# Substitutions in a minibinder for the C-phycocyanin beta subunit

The target is the C-phycocyanin beta subunit of Synechococcus elongatus.

Target sequence: TFDAFTKVVAQADARGEFLSDAQLDALSRLVAEGNKRIDTVNRITGNASSIVANAARALFAEQPSLIAPGGNAYTNRRMAACLRDMEIILRYVTYAVFTGDASILDDRCLNGLRETYLALGVPGASVAEGVRKMKDAAVAIVSDRNGITQGDCSAIISELGSYFDKAAAAVA

Starting binder: MDEVIDRLEELILEFERKDTPESRRDVRRLKYIFNIFEELRKVAKSSPSPASGRNRAQVMALVLRENYPYMSEAGRKVIEELLRRAQ

Backbone model:
């Protein structure tokens, strides 16, 4: 984070010393980890439409009653609302990745969402499954070796997955 | 140092006006760089010495070089300009 970054520079500056090769290597690694984070956000936001569409398609294939008469996604209006909700959740997951912290996802997106869905008759378990399908699609996109993301990304991918898991649990 | 940060801020605003998917990706990365440089500016106020000046130039160049491959063609030109100014 910035704290570790600025402490290295501040210590050298306070002693009137040039940065050592070891300190420069440490700073380079901190920047490289931040680059993986920003690349992850950009790749997800650049593919947001396909993540949502593919997750919805998979969900409806597994739960066709959702798009049949009486289903919560039956009608163009209800389908659009379903897709919009999934997009909103995906957007707040990307905010959490960008900041490295789930608080905005919890406070601005997930807080009260289960209760709202209960009041509206939205099946929370189906929403949770849609979120899990978005997780699978997003992880696949970030894991794609044809992108610019270099090095071991297992930590940022695990973090990304945890935000989706939090969202699924919150609505289930 | 102040000159580089001020120029970066101007370039961020310019890229925001383009408002394309590509420029929005560049803006996110340029803002990330800007945040690092602002923190470096805060640290710089405490120790004016030849070593601290060189340290900051090295760190700014390091940050710019590490971000270069992730930028669009237009964004790479921004990084190149900032690197020249950081010397």
């Amino acid at each position: 984070t910035f704290d570790a970054f600025t402490k290295v520079v501040a210590q050298a500056d306070a002693r009137g010393e040039f940065l050592s090769d070891a300190q420069l290597d440490a700073l380079s690694r901190l920047v490289a980890e931040g680059n993986k984070r920003i690349d992850t956000v950009n790749r997800i936001t650049g593919n947001a439409s396909s993540i949502v569409a593919n997750a919805a398609r998979a969900l409806f294939a597994e739960q066709p009653s959702l798009i049949a008469p009486g289903g919560n996604a039956y009608t163009n209006r209800r389908m659009a609302a379903c897709l919009r909700d999934m997009e909103i959740i995906l957007r707040y997951v990307t905010y959490a990745v960008f900041t490295g912290d789930a608080s905005i996802l919890d406070d601005r997106c997930l807080n009260g969402l289960r209760e709202t869905y209960l009041a509206l008759g939205v099946p929370g378990a189906s929403v949770a499954e849609g979120v899990r399908k978005m997780k699978d699609a997003a992880v696949a996109i970030v894991s794609d070796r044809n992108g610019i993301t270099q090095g071991d990304c297992s930590a940022i991918i695990s973090e990304l997955g945890s935000y989706f898991d939090k969202a699924a649990a919150a609505v289930a | 140092m102040d000159e580089v940060i001020d120029r970066l801020e101007e370039l961020i605003l310019e890229f925001e006006r383009k408002d394309t998917p590509e420029s929005r990706r560049d803006v996110r990365r340029l803002k990330y760089i800007f945040n690092i440089f602002e923190e470096l500016r805060k640290v710089a106020k405490s120790s004016p010495s030849p070593a601290s000046g060189r340290n900051r130039a090295q760190v700014m160049a390091l940050v710019l070089r590490e971000n270069y491959p992730y930028m669009s063609e237009a964004g790479r030109k921004v990084i190149e300009e900032l690197l020249r100014r950081a010397q």

All structures and changes in binding here are a model's predictions, not measurements.

## 1. V43L/A51K

What happens when two small binder side chains grow, in V43L/A51K?

Prediction: The variant is far more likely to bind, by the model, and becomes the parent sequence. Leu43, in helix 2, still touches target Thr6 and trades Ala10 for Val9. Lys51, in helix 3, keeps alanine's packing against target Glu17 and Phe18 and adds a hydrogen bond to the Gly16 backbone. Either substitution could supply the gain.

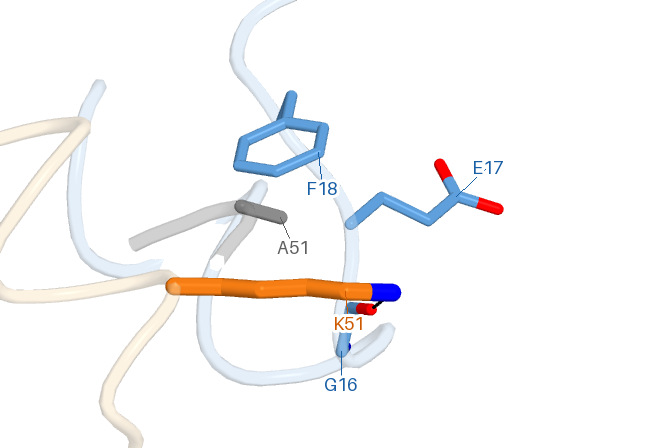
A51K beside target Gly16, Glu17 and Phe18, with the old side chain gray, the new one orange and target residues blue. These views use one predicted model apiece and draw its polar contacts as dashes; the text goes by what most predictions agree on, which may be fewer bonds.

## 2. Y32F/N35E

What comes of removing a hydroxyl and adding a charge in helix 2, with Y32F/N35E?

Prediction: The model finds binding far less likely. Phe32 retains target Phe2, Gly34 and Ile38 but loses Phe98, while binder residue 35 still touches target Phe2. Nearby, binder Glu39 leaves target Phe2 and Asp3. These shifts hardly explain so large a drop.

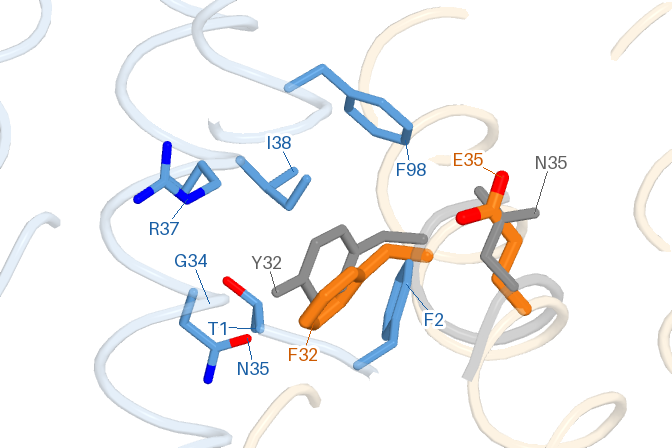
Y32F/N35E with target Phe2, Gly34, Ile38 and Phe98.

## 3. P21R/R25Q/R29Y/N35E

How does helix 2 respond to P21R/R25Q/R29Y/N35E?

Prediction: Binding is slightly more likely in the model, and all four substitutions enter the parent sequence. Arg21 reaches target Gly46, where proline had no steady contact, and Gln25 adds backbone-mediated hydrogen bonds with target Asn42. Tyr29 exchanges arginine's hydrogen bond to target Asn35 for one to the Asp39 backbone, while lying against Asn35 and Ile38. Binder Glu35 stays on target Phe2.

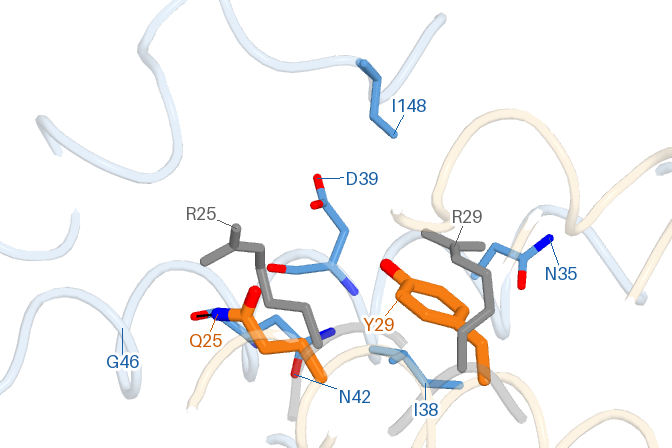
R29Y/R25Q with target Asn35, Ile38, Asp39 and Asn42.

## 4. Y29M/E66L

Can nonpolar side chains serve in helices 2 and 3, as in Y29M/E66L?

Prediction: This variant is far less likely to bind, and the model cannot place it reliably. Binder Tyr29 had hydrogen-bonded to the target's Asp39 backbone, and binder Glu66 to target Ser28. Neither new side chain can do so, which may contribute.

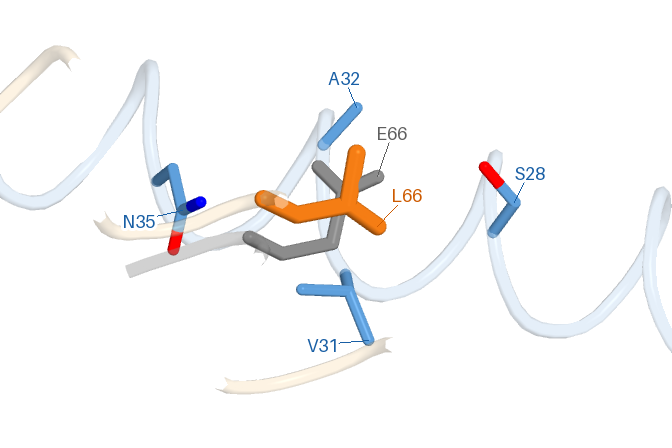
E66L near target Ser28, Val31 and Asn35.

## 5. L62V/V63L

What if neighbors in helix 3 swap side chains, giving L62V/V63L?

Prediction: By the model, the swap makes binding less likely. Leu63 presses on target Phe5 and Val31, which valine only grazed, but Val62 loses target Leu24 and Leu27, keeping just Ser28. The lost hydrophobic cover may outweigh the gain.

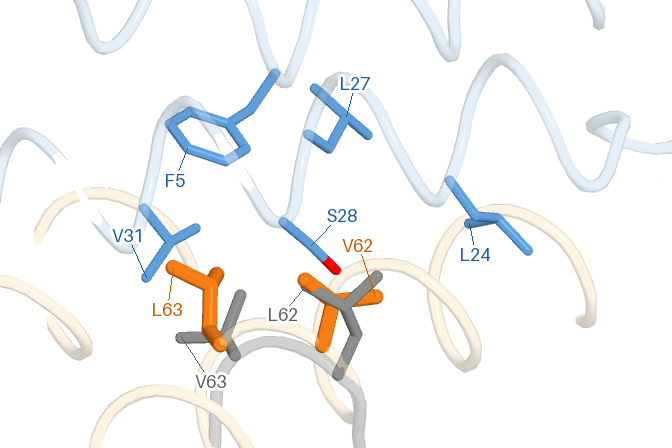
L62V/V63L with target Phe5, Leu24, Leu27, Ser28 and Val31.

## 6. R21S/Y29F/N55F/V63Y

Where does R21S/Y29F/N55F/V63Y, which adds aromatic rings to helix 3, take the design?

Prediction: Modelled binding is far less likely, with no dependable pose. Binder Asn55 had hydrogen-bonded to the backbone of target Glu17 and Leu19, which a phenyl ring cannot do. Phe29 also lacks a hydroxyl, Ser21 is shorter and Tyr63 bulkier, so no single cause can be assigned.

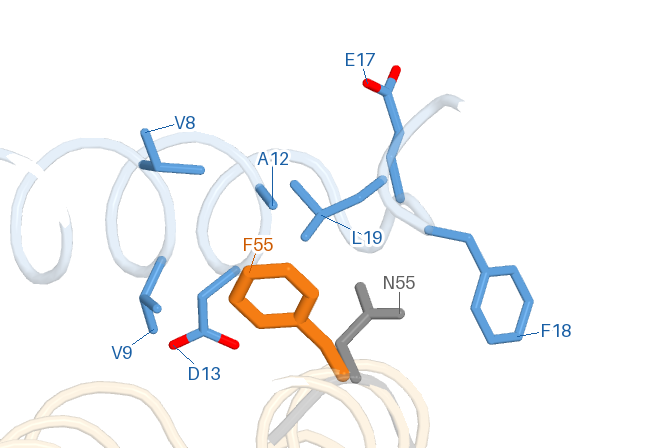
N55F among target Asp13, Glu17, Phe18 and Leu19.

## 7. Q25A/I36N

What does Q25A/I36N do in helix 2?

Prediction: It leaves the design far less likely to bind, and its modelled placement uncertain. Binder Ile36 had rested on target Phe2 and Phe5, rings that probably suit a polar amide poorly. Ala25 also removes the glutamine that met target Asn42.

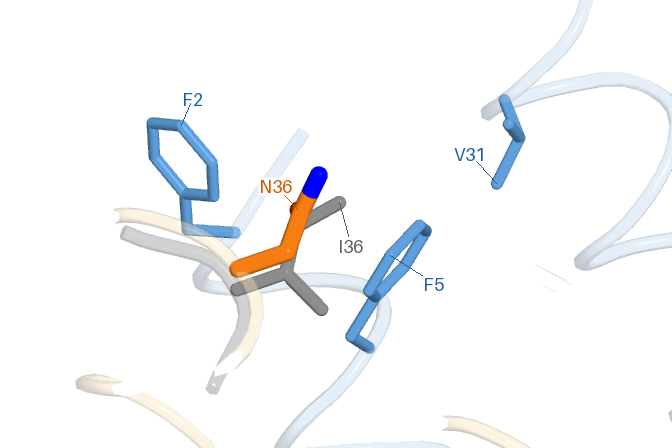
I36N facing target Phe2, Phe5 and Val31.

## 8. I36L/N67A

Does moving a branch point and trimming an amide, in I36L/N67A, matter?

Prediction: The model rates this variant more likely to bind, and it becomes the parent sequence. Leu36 keeps target Phe2 and Phe5 and adds Val31, perhaps filling that hydrophobic patch better. In helix 3, Ala67 only brushes target Asn35, and the asparagine it replaces made little contact either, though its share of the gain is unknown.

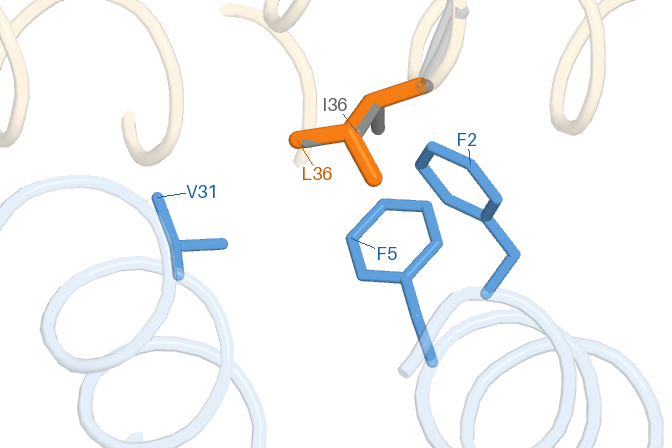
I36L with target Phe2, Phe5 and Val31.

## 9. R28I/E35N/L36F/S47K

How about R28I/E35N/L36F/S47K, spanning helix 2 and the following loop?

Prediction: Binding comes out less likely in the model. Ile28 touches target Ile38 and Phe98 but gives up arginine's hydrogen bond to Asn42, and Lys47 meets target Asp13 less closely than serine did. Binder positions 35 and 36 keep their partners. Binder Gln25 and Lys51 also lose hydrogen bonds, so the cost may be polar.

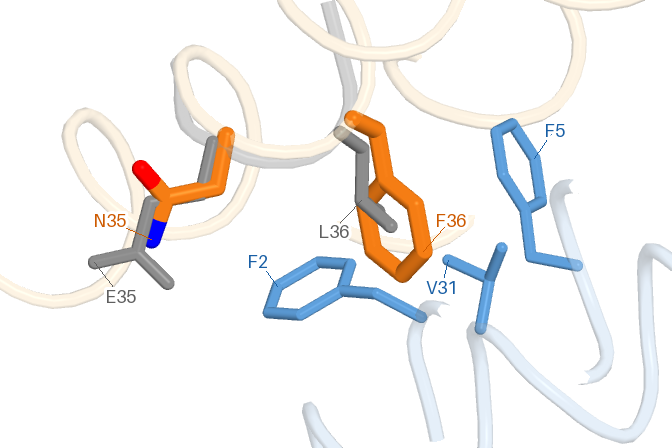
L36F/E35N beside target Phe2, Phe5 and Val31.

## 10. Q25R/R28Y/K51A/V63I

What follows from Q25R/R28Y/K51A/V63I, which restores two starting residues?

Prediction: The design is less likely to bind, by the model. Binder positions 25 and 28 lose their hydrogen bonds with target Asn42, and Ala51 cannot bond to target Gly16 as lysine did. Ile63 still touches target Phe5. Weaker anchoring at both ends of the interface is a plausible reason.

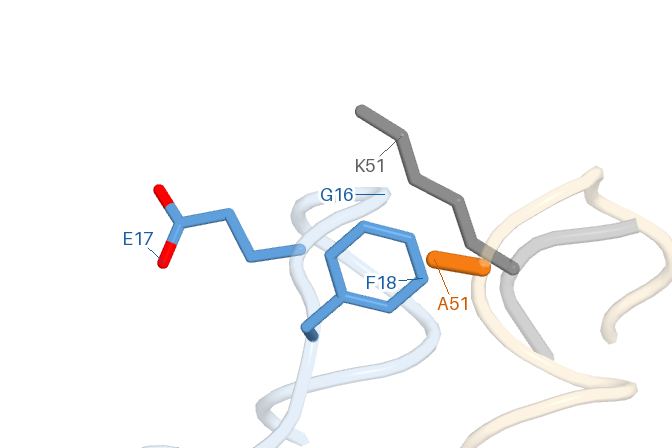
K51A next to target Gly16, Glu17 and Phe18.

## 11. L40W/K51I/E66N/Y70L

What happens when L40W/K51I/E66N/Y70L reshapes both contacting helices?

Prediction: The model makes binding far less likely and settles on no trustworthy pose. Tryptophan may crowd target Phe5 and Val9, where binder Leu40 sat. The variant also replaces binder Lys51 and Glu66, which bonded to target Gly16 and Ser28, and binder Tyr70, which covered target Asn35, Asp39 and Ile148.

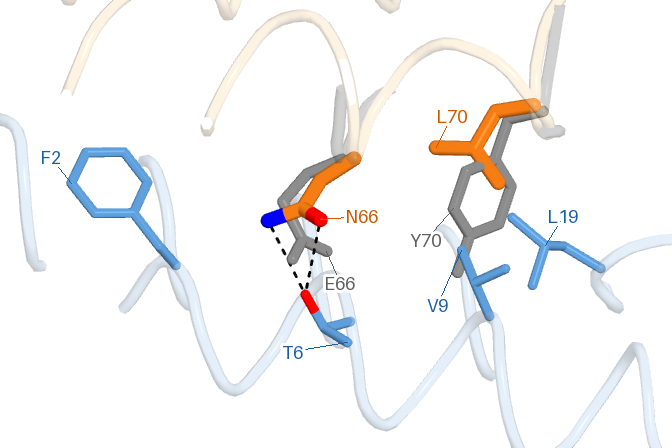
Y70L/E66N, with the parent overlaid on the variant's pose, near target Phe2, Thr6, Val9 and Leu19.

## 12. Y32F/K51R

How do the conservative substitutions Y32F/K51R fare?

Prediction: The variant is about as likely to bind, by the model, and the parent sequence stays. Arg51 preserves the hydrogen bond to target Gly16. Phe32 loses the bond to the target's Val31 backbone but keeps Phe2, Gly34 and Ile38, suggesting that the ring does much of the work here.

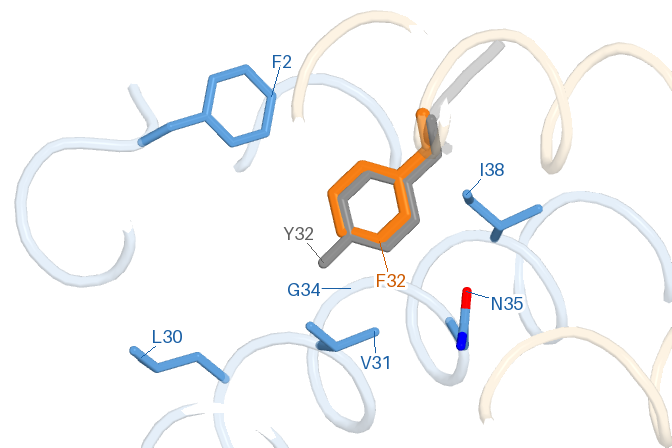
Y32F with target Phe2, Val31, Gly34 and Ile38.

## 13. Y32F/K51I/A67N/E73P

And the same phenylalanine in different company, Y32F/K51I/A67N/E73P?

Prediction: Here the model judges binding less likely. Phe32 and Ile51 maintain their packing but lose hydrogen bonds to the backbone of target Val31 and Gly16, respectively. Binder Asn67 makes only glancing contact. Pro73, in helix 4, has no steady contact, so any effect from it is probably indirect.

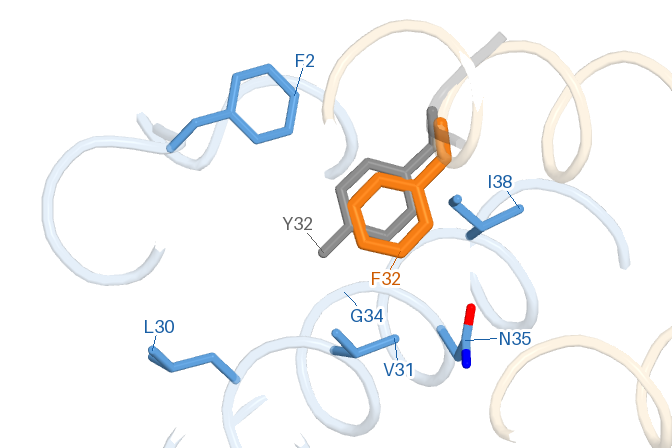
Y32F amid target Phe2, Leu30, Val31, Gly34 and Ile38.

## 14. L36I/N55T

What do the beta-branched side chains of L36I/N55T bring?

Prediction: They make modelled binding far less likely. Ile36 gives up target Val31. Thr55 keeps the hydrogen bond to the target's Glu17 backbone but loses the one to Leu19, along with packing on Phe18. Asparagine's amide, with separate donor and acceptor groups, may bridge this loop better.

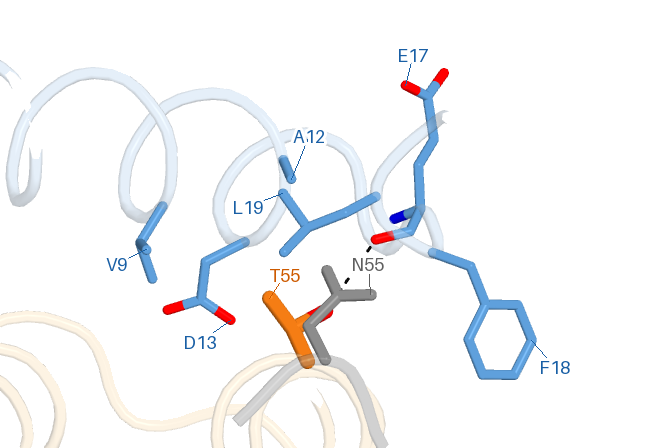
N55T beside target Glu17, Phe18 and Leu19.

## 15. L36V/Q58T

What if each contacting helix gets a shorter side chain, through L36V/Q58T?

Prediction: The model considers this design less likely to bind. Val36 touches target Phe2 and Phe5 but, like isoleucine, misses Val31. Binder position 58 only skims target Leu24 before and after, making position 36 the likelier cause.

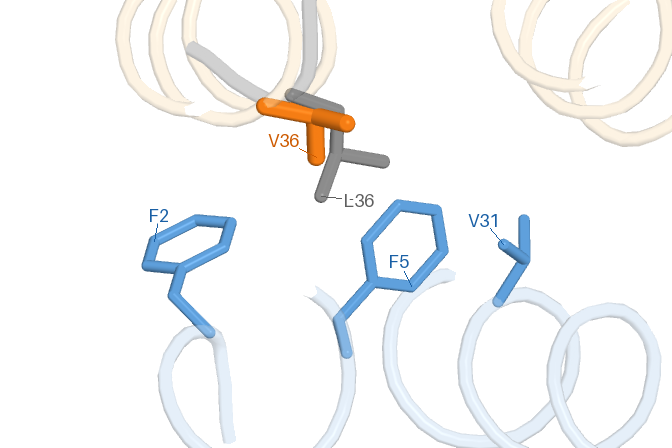
L36V opposite target Phe2, Phe5 and Val31.

## 16. Y32N/L62S

Can small polar residues take over from larger ones in Y32N/L62S?

Prediction: Binding becomes far less likely, according to the model. Asn32 hydrogen-bonds to target Thr1 but abandons Phe2, Val31 and Gly34. Ser62 bonds to target Ser28 but leaves Leu24 and Leu27. The new bonds apparently cannot repay the lost packing.

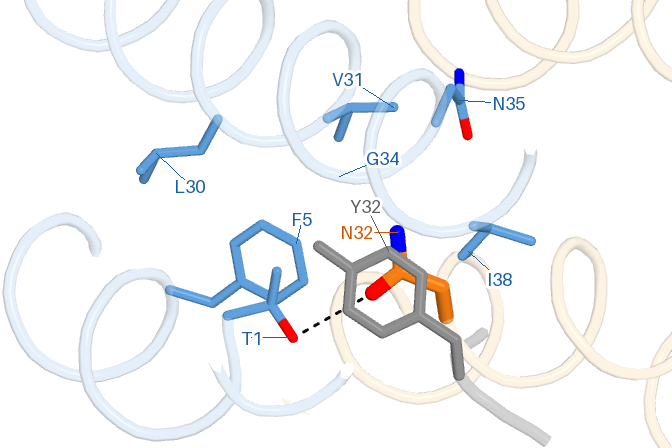
Y32N with target Thr1, Val31, Gly34 and Ile38.

## 17. Y29N/S52Y/N55M/E66M

What results when Y29N/S52Y/N55M/E66M replaces hydrogen-bonding residues in both helices?

Prediction: The variant is far less likely to bind, and the model finds no convincing arrangement. Methionine cannot reproduce the bonds from binder Asn55 to the target's Glu17 and Leu19 backbone, or from binder Glu66 to target Ser28. Tyr52 may crowd target Asp13, and Asn29 removes a ring from target Ile38.

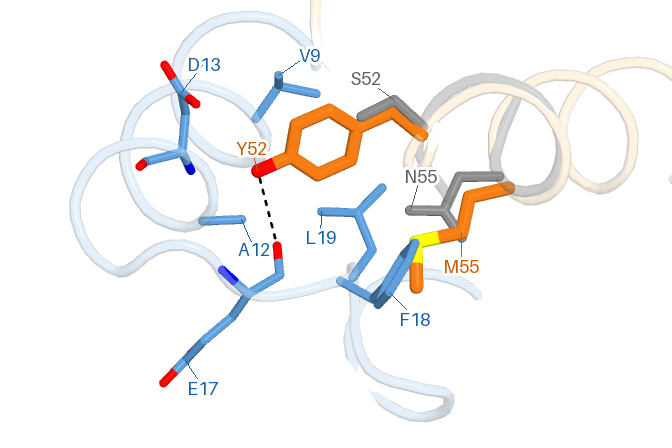
N55M/S52Y, with the parent overlaid on the variant's pose, near target Asp13, Glu17, Phe18 and Leu19.

## 18. K51V/L62W

How does helix 3 take one smaller and one larger side chain, K51V/L62W?

Prediction: By the model, binding is far less likely and the pose unresolved. Valine lacks the amine that bonded to target Gly16, and tryptophan may be too large for leucine's place against target Leu24, Leu27 and Ser28.

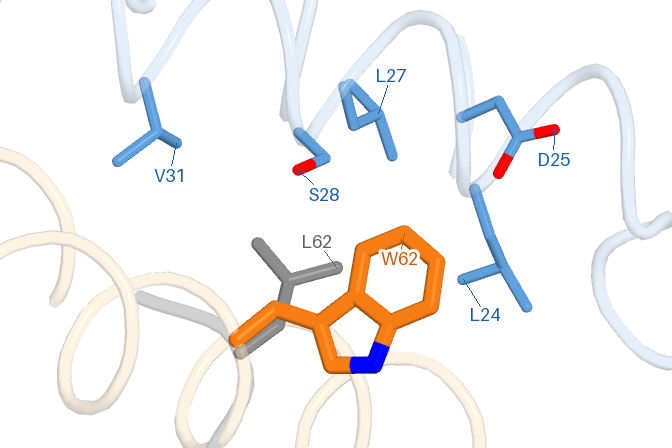
L62W near target Leu24, Leu27 and Ser28.

## 19. K51W/S52K

What if the lysine moves along one position and tryptophan takes its place, in K51W/S52K?

Prediction: The modelled likelihood of binding is essentially unchanged, so the parent sequence is kept. Hydrogen bonds to target Gly16 and Asp13 disappear, but Trp51 lies across target Gly16, Glu17 and Phe18, and Lys52 touches target Asp13. This packing may compensate.

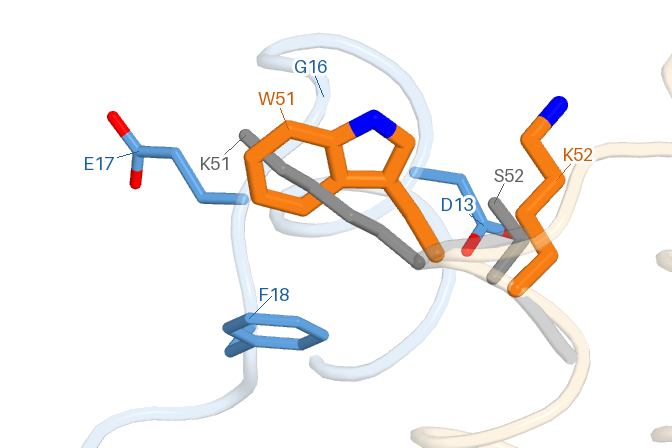
K51W/S52K with target Asp13, Gly16, Glu17 and Phe18.

## What does this target want from a binder?

The best design is variant 8, which carries P21R/R25Q/R29Y/N35E/I36L/V43L/A51K/N67A. By the model, it is far more likely to bind than the starting binder, with a confidently predicted interface.

Final sequence: MDEVIDRLEELILEFERKDTRESRQDVRYLKYIFELFEELRKLAKSSPSPKSGRNRAQVMALVLREAYPYMSEAGRKVIEELLRRAQ

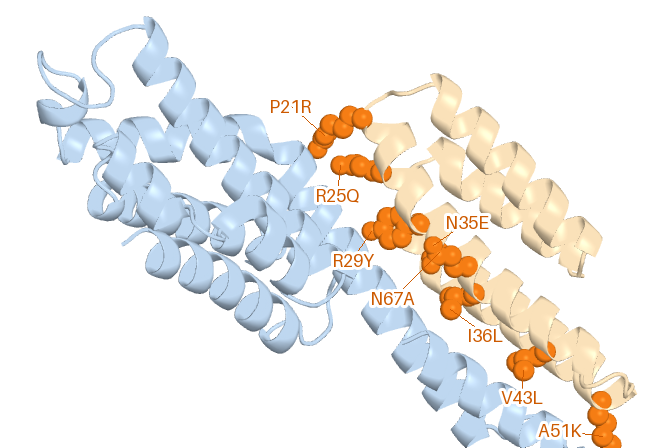
The final complex, with the target pale blue, the binder pale orange and side chains that differ from the start as orange spheres.

The predictions favor a hydrophobic center: leucines at binder positions 36, 40 and 43 over target Phe2, Phe5, Val9 and Val31, another at 62 against target Leu24 and Leu27, and an aromatic ring at 32 beside target Gly34 and Ile38.

Around it, they favor polar anchors. Binder Asn55 bonds to the target's Glu17 and Leu19 backbone, and binder Arg56 forms a salt bridge with target Asp13. Binder Gln25 and Arg28 engage target Asn42, while binder Tyr29 and Glu66 bond to target Asp39 and Ser28, respectively. Position 51 suits lysine, with arginine or tryptophan tolerated in the combinations tried.

The predictions argue against beta-branched or polar residues at 36, much smaller or larger ones at 62, losing the ring at 32, and replacing Asn55 or Glu66. Because every variant combines substitutions, these preferences remain inferences.